A single histidine, the only one in the chain, sits on a strand of this MoaD family protein from a Candidatus Bathyarchaeota archaeon. Beside it lie a sheet surface of aliphatic side chains, several arginines and a glycine-rich tail. The binder was a nanobody, numbered here sequentially along its chain, as is the target. Nothing was measured experimentally: the structures and binding effects are all computational predictions.

Target sequence: MSVRVRVLLHANFRETVGKREIIEEINSNSTLRDILDKLAQKYGRDFKQIVDPGTGAISLEFLVSINGRIMRDANVKLNNDDVLILSIPVGGG

Starting nanobody: QVQLQESGGGLVQPGGSLRLSCIASGRTSSISFVGWFRQVPGKERTFVSGIFFSGDDTYYVNSVKGRFTISRDRAKNTVYLQMNSLKPEDTAVYYCAALTTGFTDEYWGQGTQVTVSS

Backbone model:
């Protein structure tokens, strides 16, 4: 079975994809790491830089949030209707 | 450190309007994104709308597009959620959350109840 995840794209991720948001369908057993790998295959290496391949840790250079909770580990399961936010650390101005 | 306070909830008829406010204090210059989330008893919080402070880019879930508007007043350190054409399914506790520079911390308000019933 599959789940649908909404991905909100900001900064360089929005520029690379050309859209403000996308809907991704993934396997029900998929993790945050799996969706980021899928996006890297589709849209390029900007998405590869988010996760340390050895540890699964999320780089502090990026905003990765699921439903408002900041994620530091990509080895977490995704649920249907999750909202993923992808951006870079840009302070308010 | 950032503190958030929501206000503006209440009881309203279907089709009515409410404006929620999220007032930020503390190290507010570190805020890069504020979002509204809502929670129905027994369920997890779900995203409603959000705004990135760089460029004031706004986002909405499909169920509220065209009915809800997120905005901010920089001088008042306040983010608003204008909720029009309210439906019973919008009934929930509404929370605002701030994500800060470096994305190491998230901060949440206490929540404000919105009840839409005839």
């Amino acid at each position: 079975m599959s789940v649908r995840v909404r991905v909100l794209l900001h900064a360089n991720f929005r520029e690379t994809v050309g859209k403000r948001e996308i809907i991704e369908e993934i396997n029900s057993n998929s993790t945050l790491r799996d969706i980021l790998d899928k996006l890297a295959q589709k849209y390029g290496r900007d998405f590869k830089q988010i996760v340390d391949p050895g540890t699964g840790a999320i780089s502090l250079e990026f905003l990765v949030s699921i439903n408002g909770r900041i994620m530091r580990d990509a080895n977490v399961k995704l649920n249907n209707d999750d909202v993923l936010i992808l951006s870079i650390p840009v302070g308010g101005g | 450190q950032v503190q958030l306070q929501e206000s503006g909830g209440g009881l309203v008829q279907p089709g009515g309007s409410l404006r929620l406010s999220c007032i930020a204090s503390g190290r507010t210059s570190s805020i890069s994104f504020v979002g509204w989330f809502r929670q129905v008893p027994g369920k997890e919080r779900t995203f409603v709308s959000g705004i990135f402070f760089s460029g004031d880019d706004t986002y909405y879930v499909n169920s509220v597009k065209g009915r809800f508007t997120i905005s901010r007043d920089r001088a008042k350190n306040t983010v608003y959620l204008q909720m029009n054409s309210l439906k019973p399914e919008d009934t929930a506790v509404y929370y605002c959350a701030a994500l800060t520079t470096g994305f190491t911390d998230e901060y949440w308000g206490q929540g404000t109840q919105v009840t839409v019933s005839s």

In the starting model, the binder's CDR2 lay against that histidine, His10, and the target's Arg14 and Arg20. CDR1 reached the target's tail at Gly92, CDR3 covered its Leu63 and Ile70, and framework aromatics touched its Leu8, Val83 and Gly68.

## Trial 1: Ser54Gly + Leu99Phe

The Ser54Gly + Leu99Phe variant was predicted to bind far worse than the starting design. Ser54 in CDR2 had rested on the target's Val90, and Leu99 in CDR3 on its Leu63 and Ile70. The variant had no reliable placement and was dropped. Glycine may have loosened one loop, or the ring crowded the other, but the effects could not be separated.

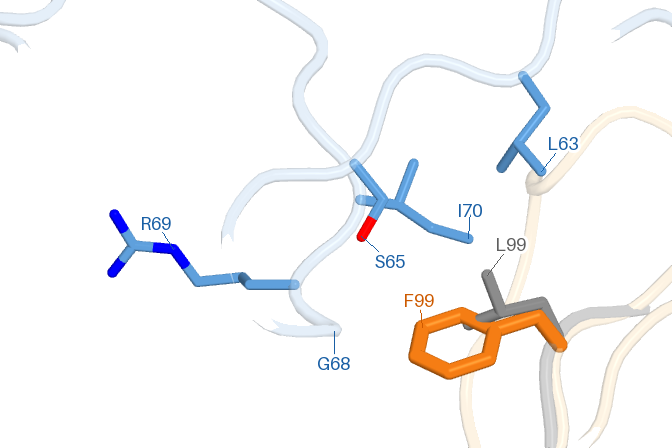
Leu99Phe laid onto the earlier pose near target Leu63 and Ile70, with the old side chain gray, the new one orange and target residues blue. Throughout, dashed lines are the polar contacts of just the one model drawn; the text counts only contacts that most of the models share.

## Trial 2: Glu106Trp

Bearing Glu106Trp, the binder was predicted to bind much less strongly. Glu106 in CDR3 had lain against the target's Arg69 and Ile70 and hydrogen-bonded to the Ile70 backbone. No convincing complex emerged with tryptophan, whose bulky ring probably could not replace an acid in that polar setting. The starting design stayed.

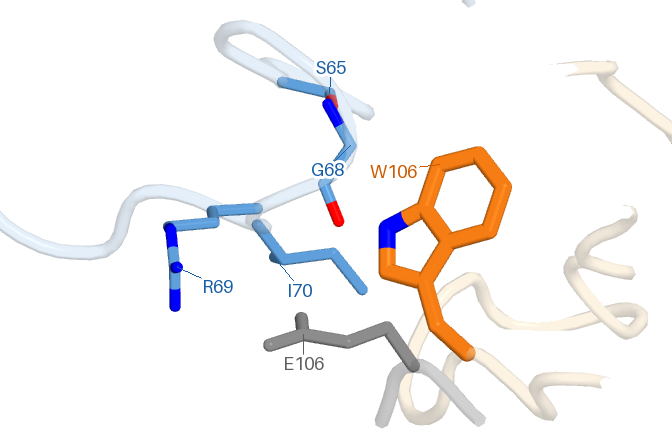
Glu106Trp beside target Gly68, Arg69 and Ile70.

## Trial 3: Ser54Met

With Ser54Met, computed binding came out about equal to that of the starting design. Methionine kept the contact with the target's Val90, reached its His10 and made a main-chain hydrogen bond to that histidine. The binder's Thr101 also met Val90. There was evidently room for a longer side chain, but the added contacts brought no clear gain, and it was not kept.

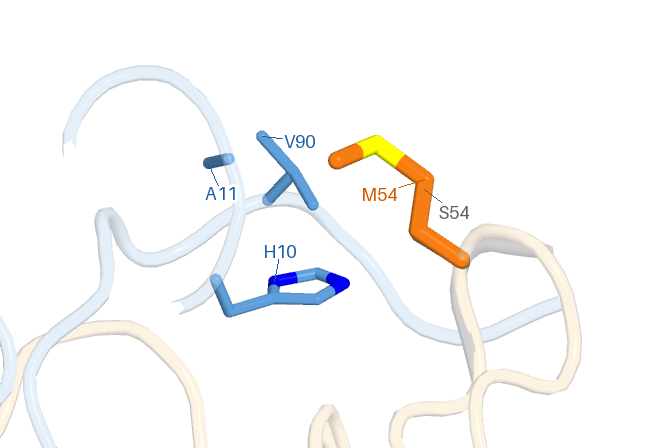
Ser54Met with target His10, Ala11 and Val90.

## Trial 4: Thr104Asp

When the binder carried Thr104Asp, its predicted affinity held steady. Thr104 in CDR3 had only grazed the target's Leu60, Ile70 and Arg72. Aspartate formed a salt bridge with Arg72, and the binder's Thr101 again touched target Val90. An exposed ion pair may barely repay the cost of shedding water. The starting design remained in place.

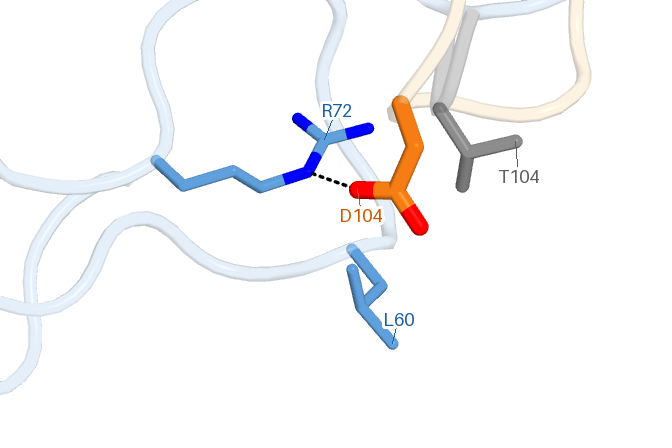
Thr104Asp near target Leu60 and Arg72.

## Trial 5: Ser54Tyr + Glu106Arg

For Ser54Tyr + Glu106Arg, modelled binding deteriorated sharply. The variant could not be positioned with confidence and was discarded. Arginine replaced an acid that had faced the target's Arg69, making repulsion plausible, though a tyrosine ring beside the target's Val90 could also have been responsible.

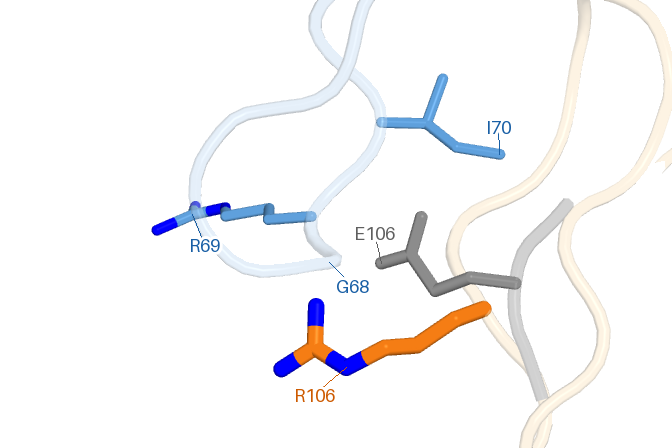
Glu106Arg with target Gly68, Arg69 and Ile70.

## Trial 6: Asp57Ser

The Asp57Ser variant was predicted to bind far worse than the starting design. Asp57 in CDR2 had hydrogen-bonded to the target's His10 and formed salt bridges with its Arg14 and Arg20. Serine gave no dependable pose and was not kept. Short and neutral, it presumably could not satisfy this basic cluster.

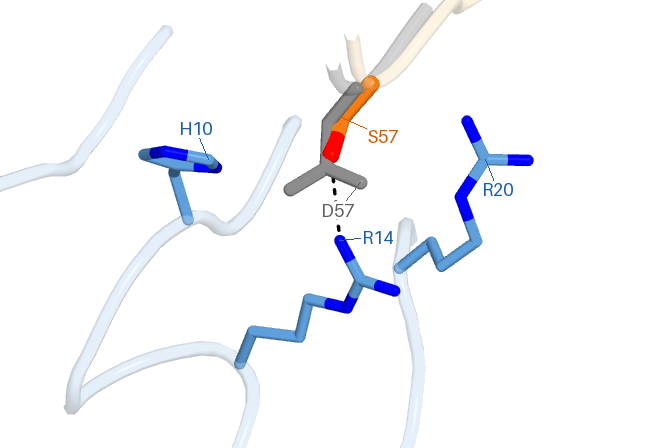
Asp57Ser facing target His10, Arg14 and Arg20.

## Trial 7: Ser54Gln + Thr104Pro

Bearing Ser54Gln + Thr104Pro, the binder was predicted to bind more strongly, and it became the best design so far. Gln54 exchanged serine's contact with target Val90 for a main-chain hydrogen bond to target His10, while Pro104 made no consistent contact. Elsewhere, the binder's Ser32 bonded to the Val90 backbone, its Thr101 leaned on Val90, and its Asp105 met target Ile70. Proline may have stiffened CDR3 in a useful shape, but neither substitution was tried alone.

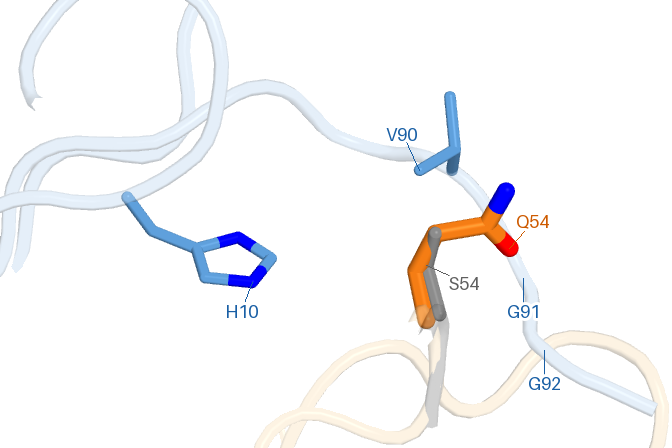
Ser54Gln with target His10, Val90, Gly91 and Gly92.

## Trial 8: Tyr59Arg

With Tyr59Arg, predicted binding came out far weaker than for the best design so far. Tyr59 in CDR2 had rested against the target's Leu8 and Arg20 while hydrogen-bonding to the backbone of its Leu9. Arginine left the complex unresolved and was rejected, probably because it removed the ring and put a positive charge beside Arg20.

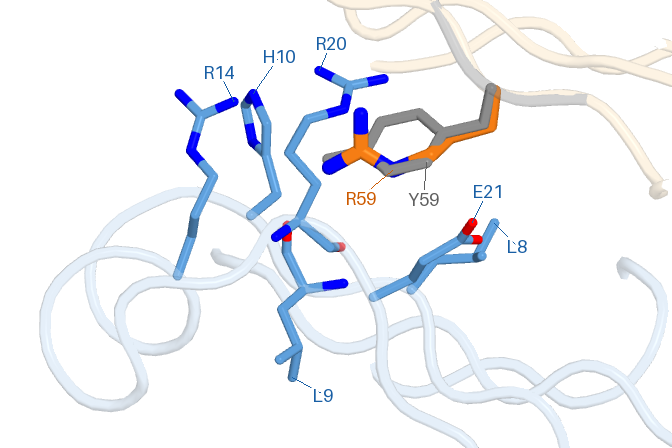
Tyr59Arg laid onto the earlier pose near target Leu8, Leu9 and Arg20.

## Trial 9: Phe52Asn + Thr58Ser

When the binder carried Phe52Asn + Thr58Ser, its expected affinity fell steeply. In CDR2, Phe52 had covered the target's His10, Ile85 and Ser87, and Thr58 had bonded through its main chain to target Arg20. No credible arrangement was found, and the pair was dropped. Losing the ring seems the likelier cause, since serine could offer the same main-chain bond, but that remains an inference.

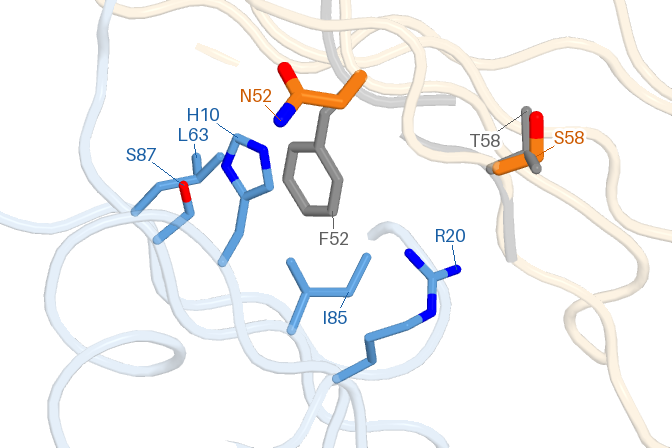
Phe52Asn + Thr58Ser laid onto the earlier pose near target His10, Arg20, Ile85 and Ser87.

## Trial 10: Asp105Gln

For Asp105Gln, modelled binding improved greatly, making this the best design so far. Asp105 in CDR3 had touched the target's Ile70 and formed a salt bridge with its Arg72; glutamine hydrogen-bonded to Arg72 instead. The binder's Phe103 gained contacts with target Leu60 and Arg72, and its Pro104 settled on Ile70. The longer, neutral side chain may have let the loop seat more closely, outweighing the lost ion pair.

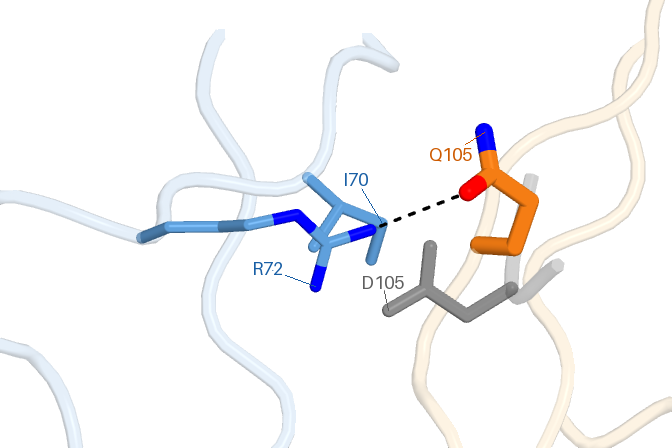
Asp105Gln beside target Ile70 and Arg72.

## Trial 11: Tyr59Arg

The Tyr59Arg variant, now on the Gln105 background, was predicted to bind far worse. Once more there was no trustworthy pose, and it was set aside. The altered CDR3 apparently could not compensate for losing tyrosine's hold on the target's Leu8, Leu9 and Arg20.

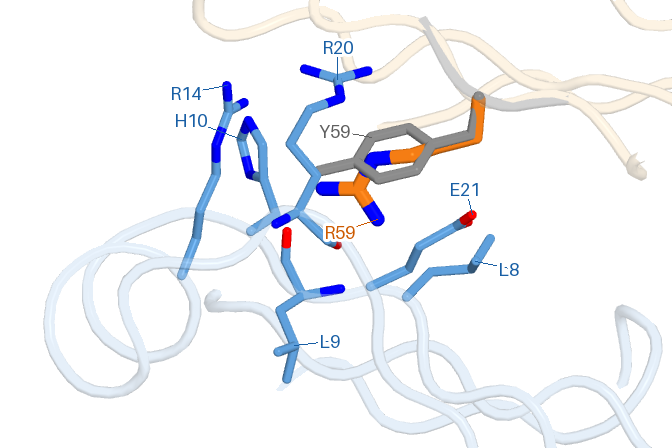
Tyr59Arg placed on the earlier pose among target Leu8, Leu9, Arg14 and Arg20.

## Trial 12: Glu106Asp

Bearing Glu106Asp, the binder was predicted to bind with essentially unchanged strength. Aspartate preserved the contacts with the target's Arg69 and Ile70, including the bond to the Ile70 backbone, and added a salt bridge to Arg69. Either acid seemed to suit the position, and Glu106 was retained.

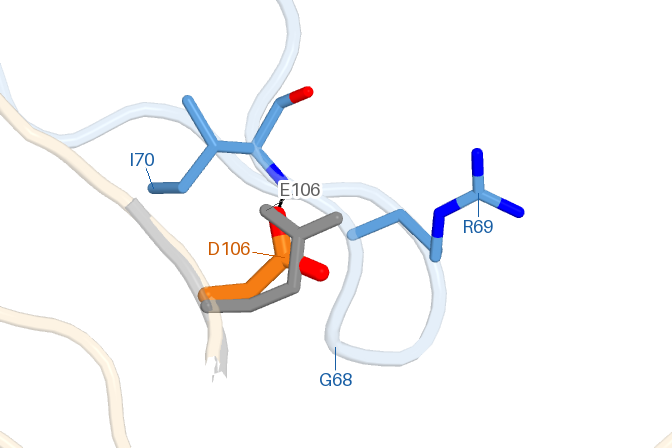
Glu106Asp against target Gly68, Arg69 and Ile70.

## Trial 13: Ser32Asp

With Ser32Asp, computed binding came out level with the best design so far. Ser32 in CDR1 had hydrogen-bonded to the backbone of target Val90, whereas aspartate simply touched target Pro89. The binder's Ile31 and Phe53 also lost hold of target Gly92, and its Thr101 left Val90. Those tail contacts may have been worth little, since their loss had no clear cost. Serine stayed.

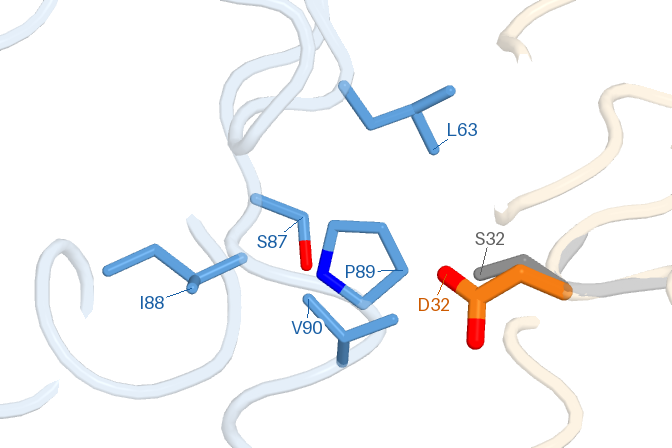
Ser32Asp near target Ser87, Ile88, Pro89 and Val90.

## Trial 14: Thr100Ser + Glu106Asp

When the binder carried Thr100Ser + Glu106Asp, its predicted affinity stayed about the same. Position 100 in CDR3 only brushed the target's Leu63 with either side chain, and Asp106 again paired with target Arg69. The bond from the binder's Ser32 to target Val90 disappeared. As Glu106Asp alone had been neutral, the threonine methyl probably mattered little. Neither substitution was kept.

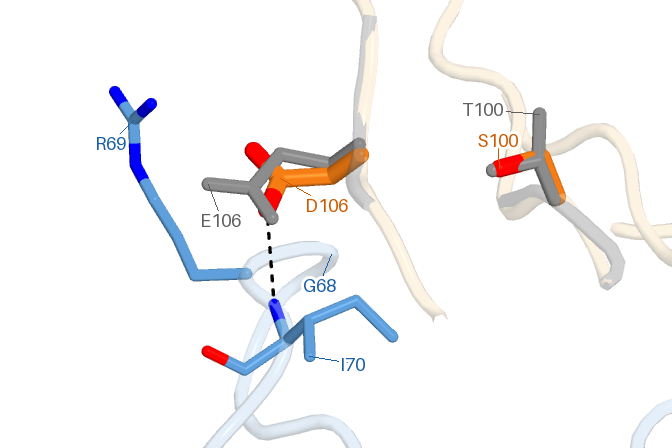
The Thr100Ser + Glu106Asp variant near target Gly68, Arg69 and Ile70.

## Trial 15: Tyr59Arg + Glu106Asp

For Tyr59Arg + Glu106Asp, modelled binding worsened greatly, and the pair was discarded. No well-defined complex formed. Asp106 had been tolerated alone and Arg59 had not, so the likely cause was again the replacement of tyrosine beside the target's Leu8 and Arg20.

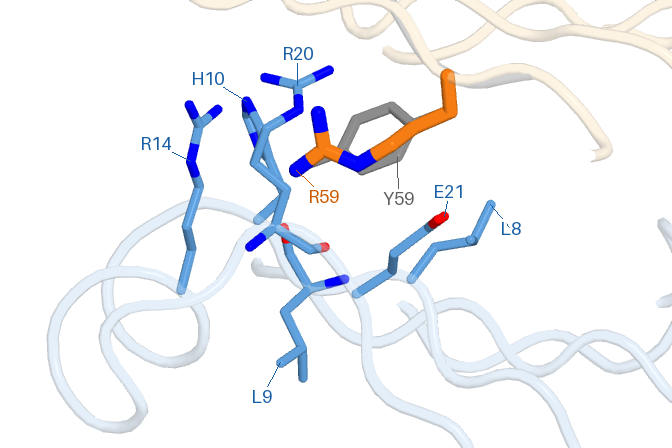
Tyr59Arg overlaid on the earlier pose near target Leu8, Arg20 and Glu21.

## Trial 16: Leu99Ile

The Leu99Ile variant was predicted to bind worse than the best design so far, so leucine stayed. Isoleucine still touched the target's Leu63 and Ile70. The binder's Ser32 lost its bond to target Val90, but that had happened without penalty in trial 14. The contacts therefore did not explain the decline; branching nearer the backbone may have fitted less well.

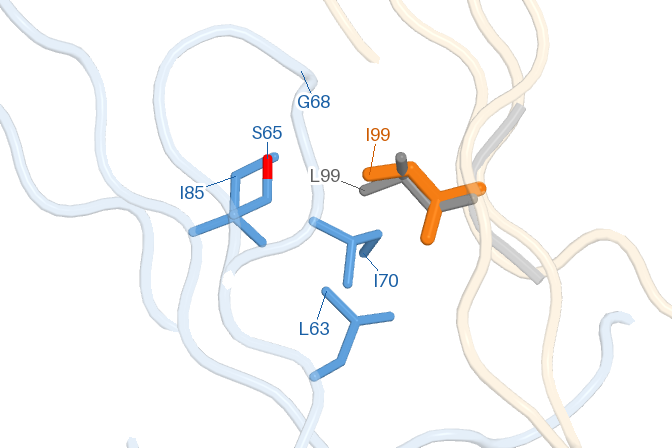
Leu99Ile among target Leu63, Ile70 and Ile85.

## Trial 17: Ser32Asn

Bearing Ser32Asn, the binder was predicted to bind more strongly and became the best design so far. Where serine had bonded only to the target's Val90 backbone, asparagine bonded to its Ser87 and to the backbones of Ile88 and Val90, and touched its Leu63. An amide can donate hydrogen bonds as well as accept them, which may explain why it helped where aspartate had not.

Other contacts shifted too. The binder's Phe33 reached target Leu8, and its Tyr59 gained target Glu21 and a bond to the Arg20 backbone. Meanwhile its Phe52 left target Ser87 and its Asp57 left His10.

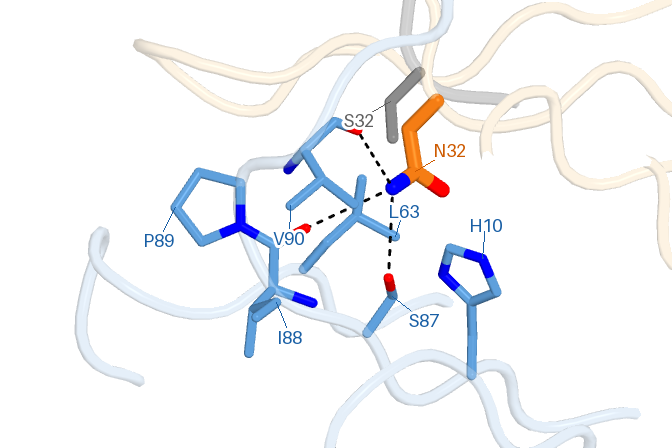
Ser32Asn with target Leu63, Ser87, Ile88 and Val90.

## Trial 18: Thr58Asp + Glu106Asn

With Thr58Asp + Glu106Asn, predicted binding came out far weaker than for the best design so far. Asp58 kept the main-chain bond to target Arg20 and added a salt bridge. Asn106 bonded to the backbones of target Gly68 and Ile70 but no longer touched Arg69. The binder's Leu99 gained target Ser65, and its own Arg72 bonded to target Gly93. However, the binder's Phe103 and Gln105 both lost the target's Arg72. That shift in CDR3 may have outweighed the gains, though neither substitution could be blamed individually. Both were dropped.

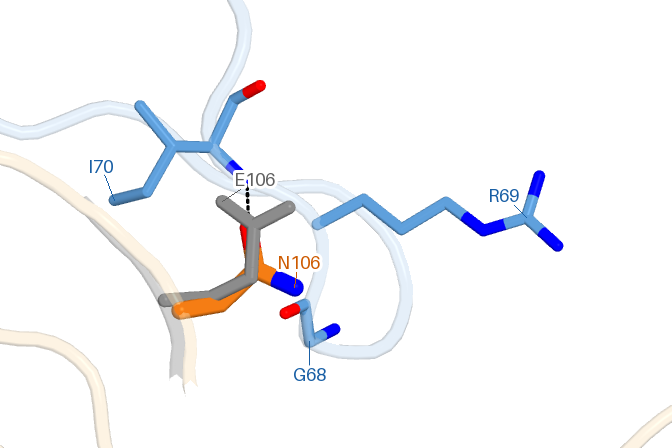
Glu106Asn beside target Gly68, Arg69 and Ile70.

## The final design and what the target asks for

The best design overall came from trial 17 and carried Ser32Asn + Ser54Gln + Thr104Pro + Asp105Gln. It was predicted to bind far better than the starting nanobody, with a confidently modelled interface.

Final sequence: QVQLQESGGGLVQPGGSLRLSCIASGRTSSINFVGWFRQVPGKERTFVSGIFFQGDDTYYVNSVKGRFTISRDRAKNTVYLQMNSLKPEDTAVYYCAALTTGFPQEYWGQGTQVTVSS

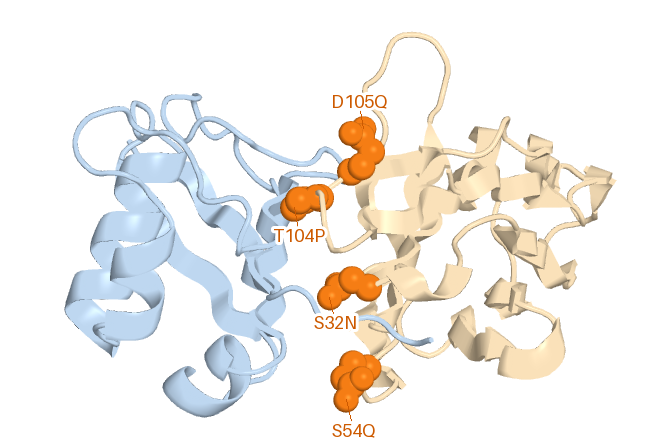
The final complex, with the target pale blue, the binder pale orange and side chains that differ from the start as orange spheres.

Around the target's His10, Arg14 and Arg20, the predictions favor an acid at binder position 57 and tyrosine at 59. Across its sheet and adjoining loop, they favor keeping Phe52 on Ile85 and leucine at 99 on Leu63 and Ile70, although Phe52 was only changed in a pair.

They also favor neutral amides at two positions: asparagine at 32, against the target's Ser87 and the backbone that follows, and glutamine at 105, against its Arg72. Gln54 and Pro104 are supported as a pair. At 106, either glutamate or aspartate suits the target's Arg69 and Ile70 backbone.

The predictions argue against arginine at 59, serine at 57, tryptophan at 106 and isoleucine at 99. Nor do they favor adding an acid for every target arginine: new salt bridges brought no clear computed gain, and the largest step came when one gave way to a neutral hydrogen bond with closer packing around it.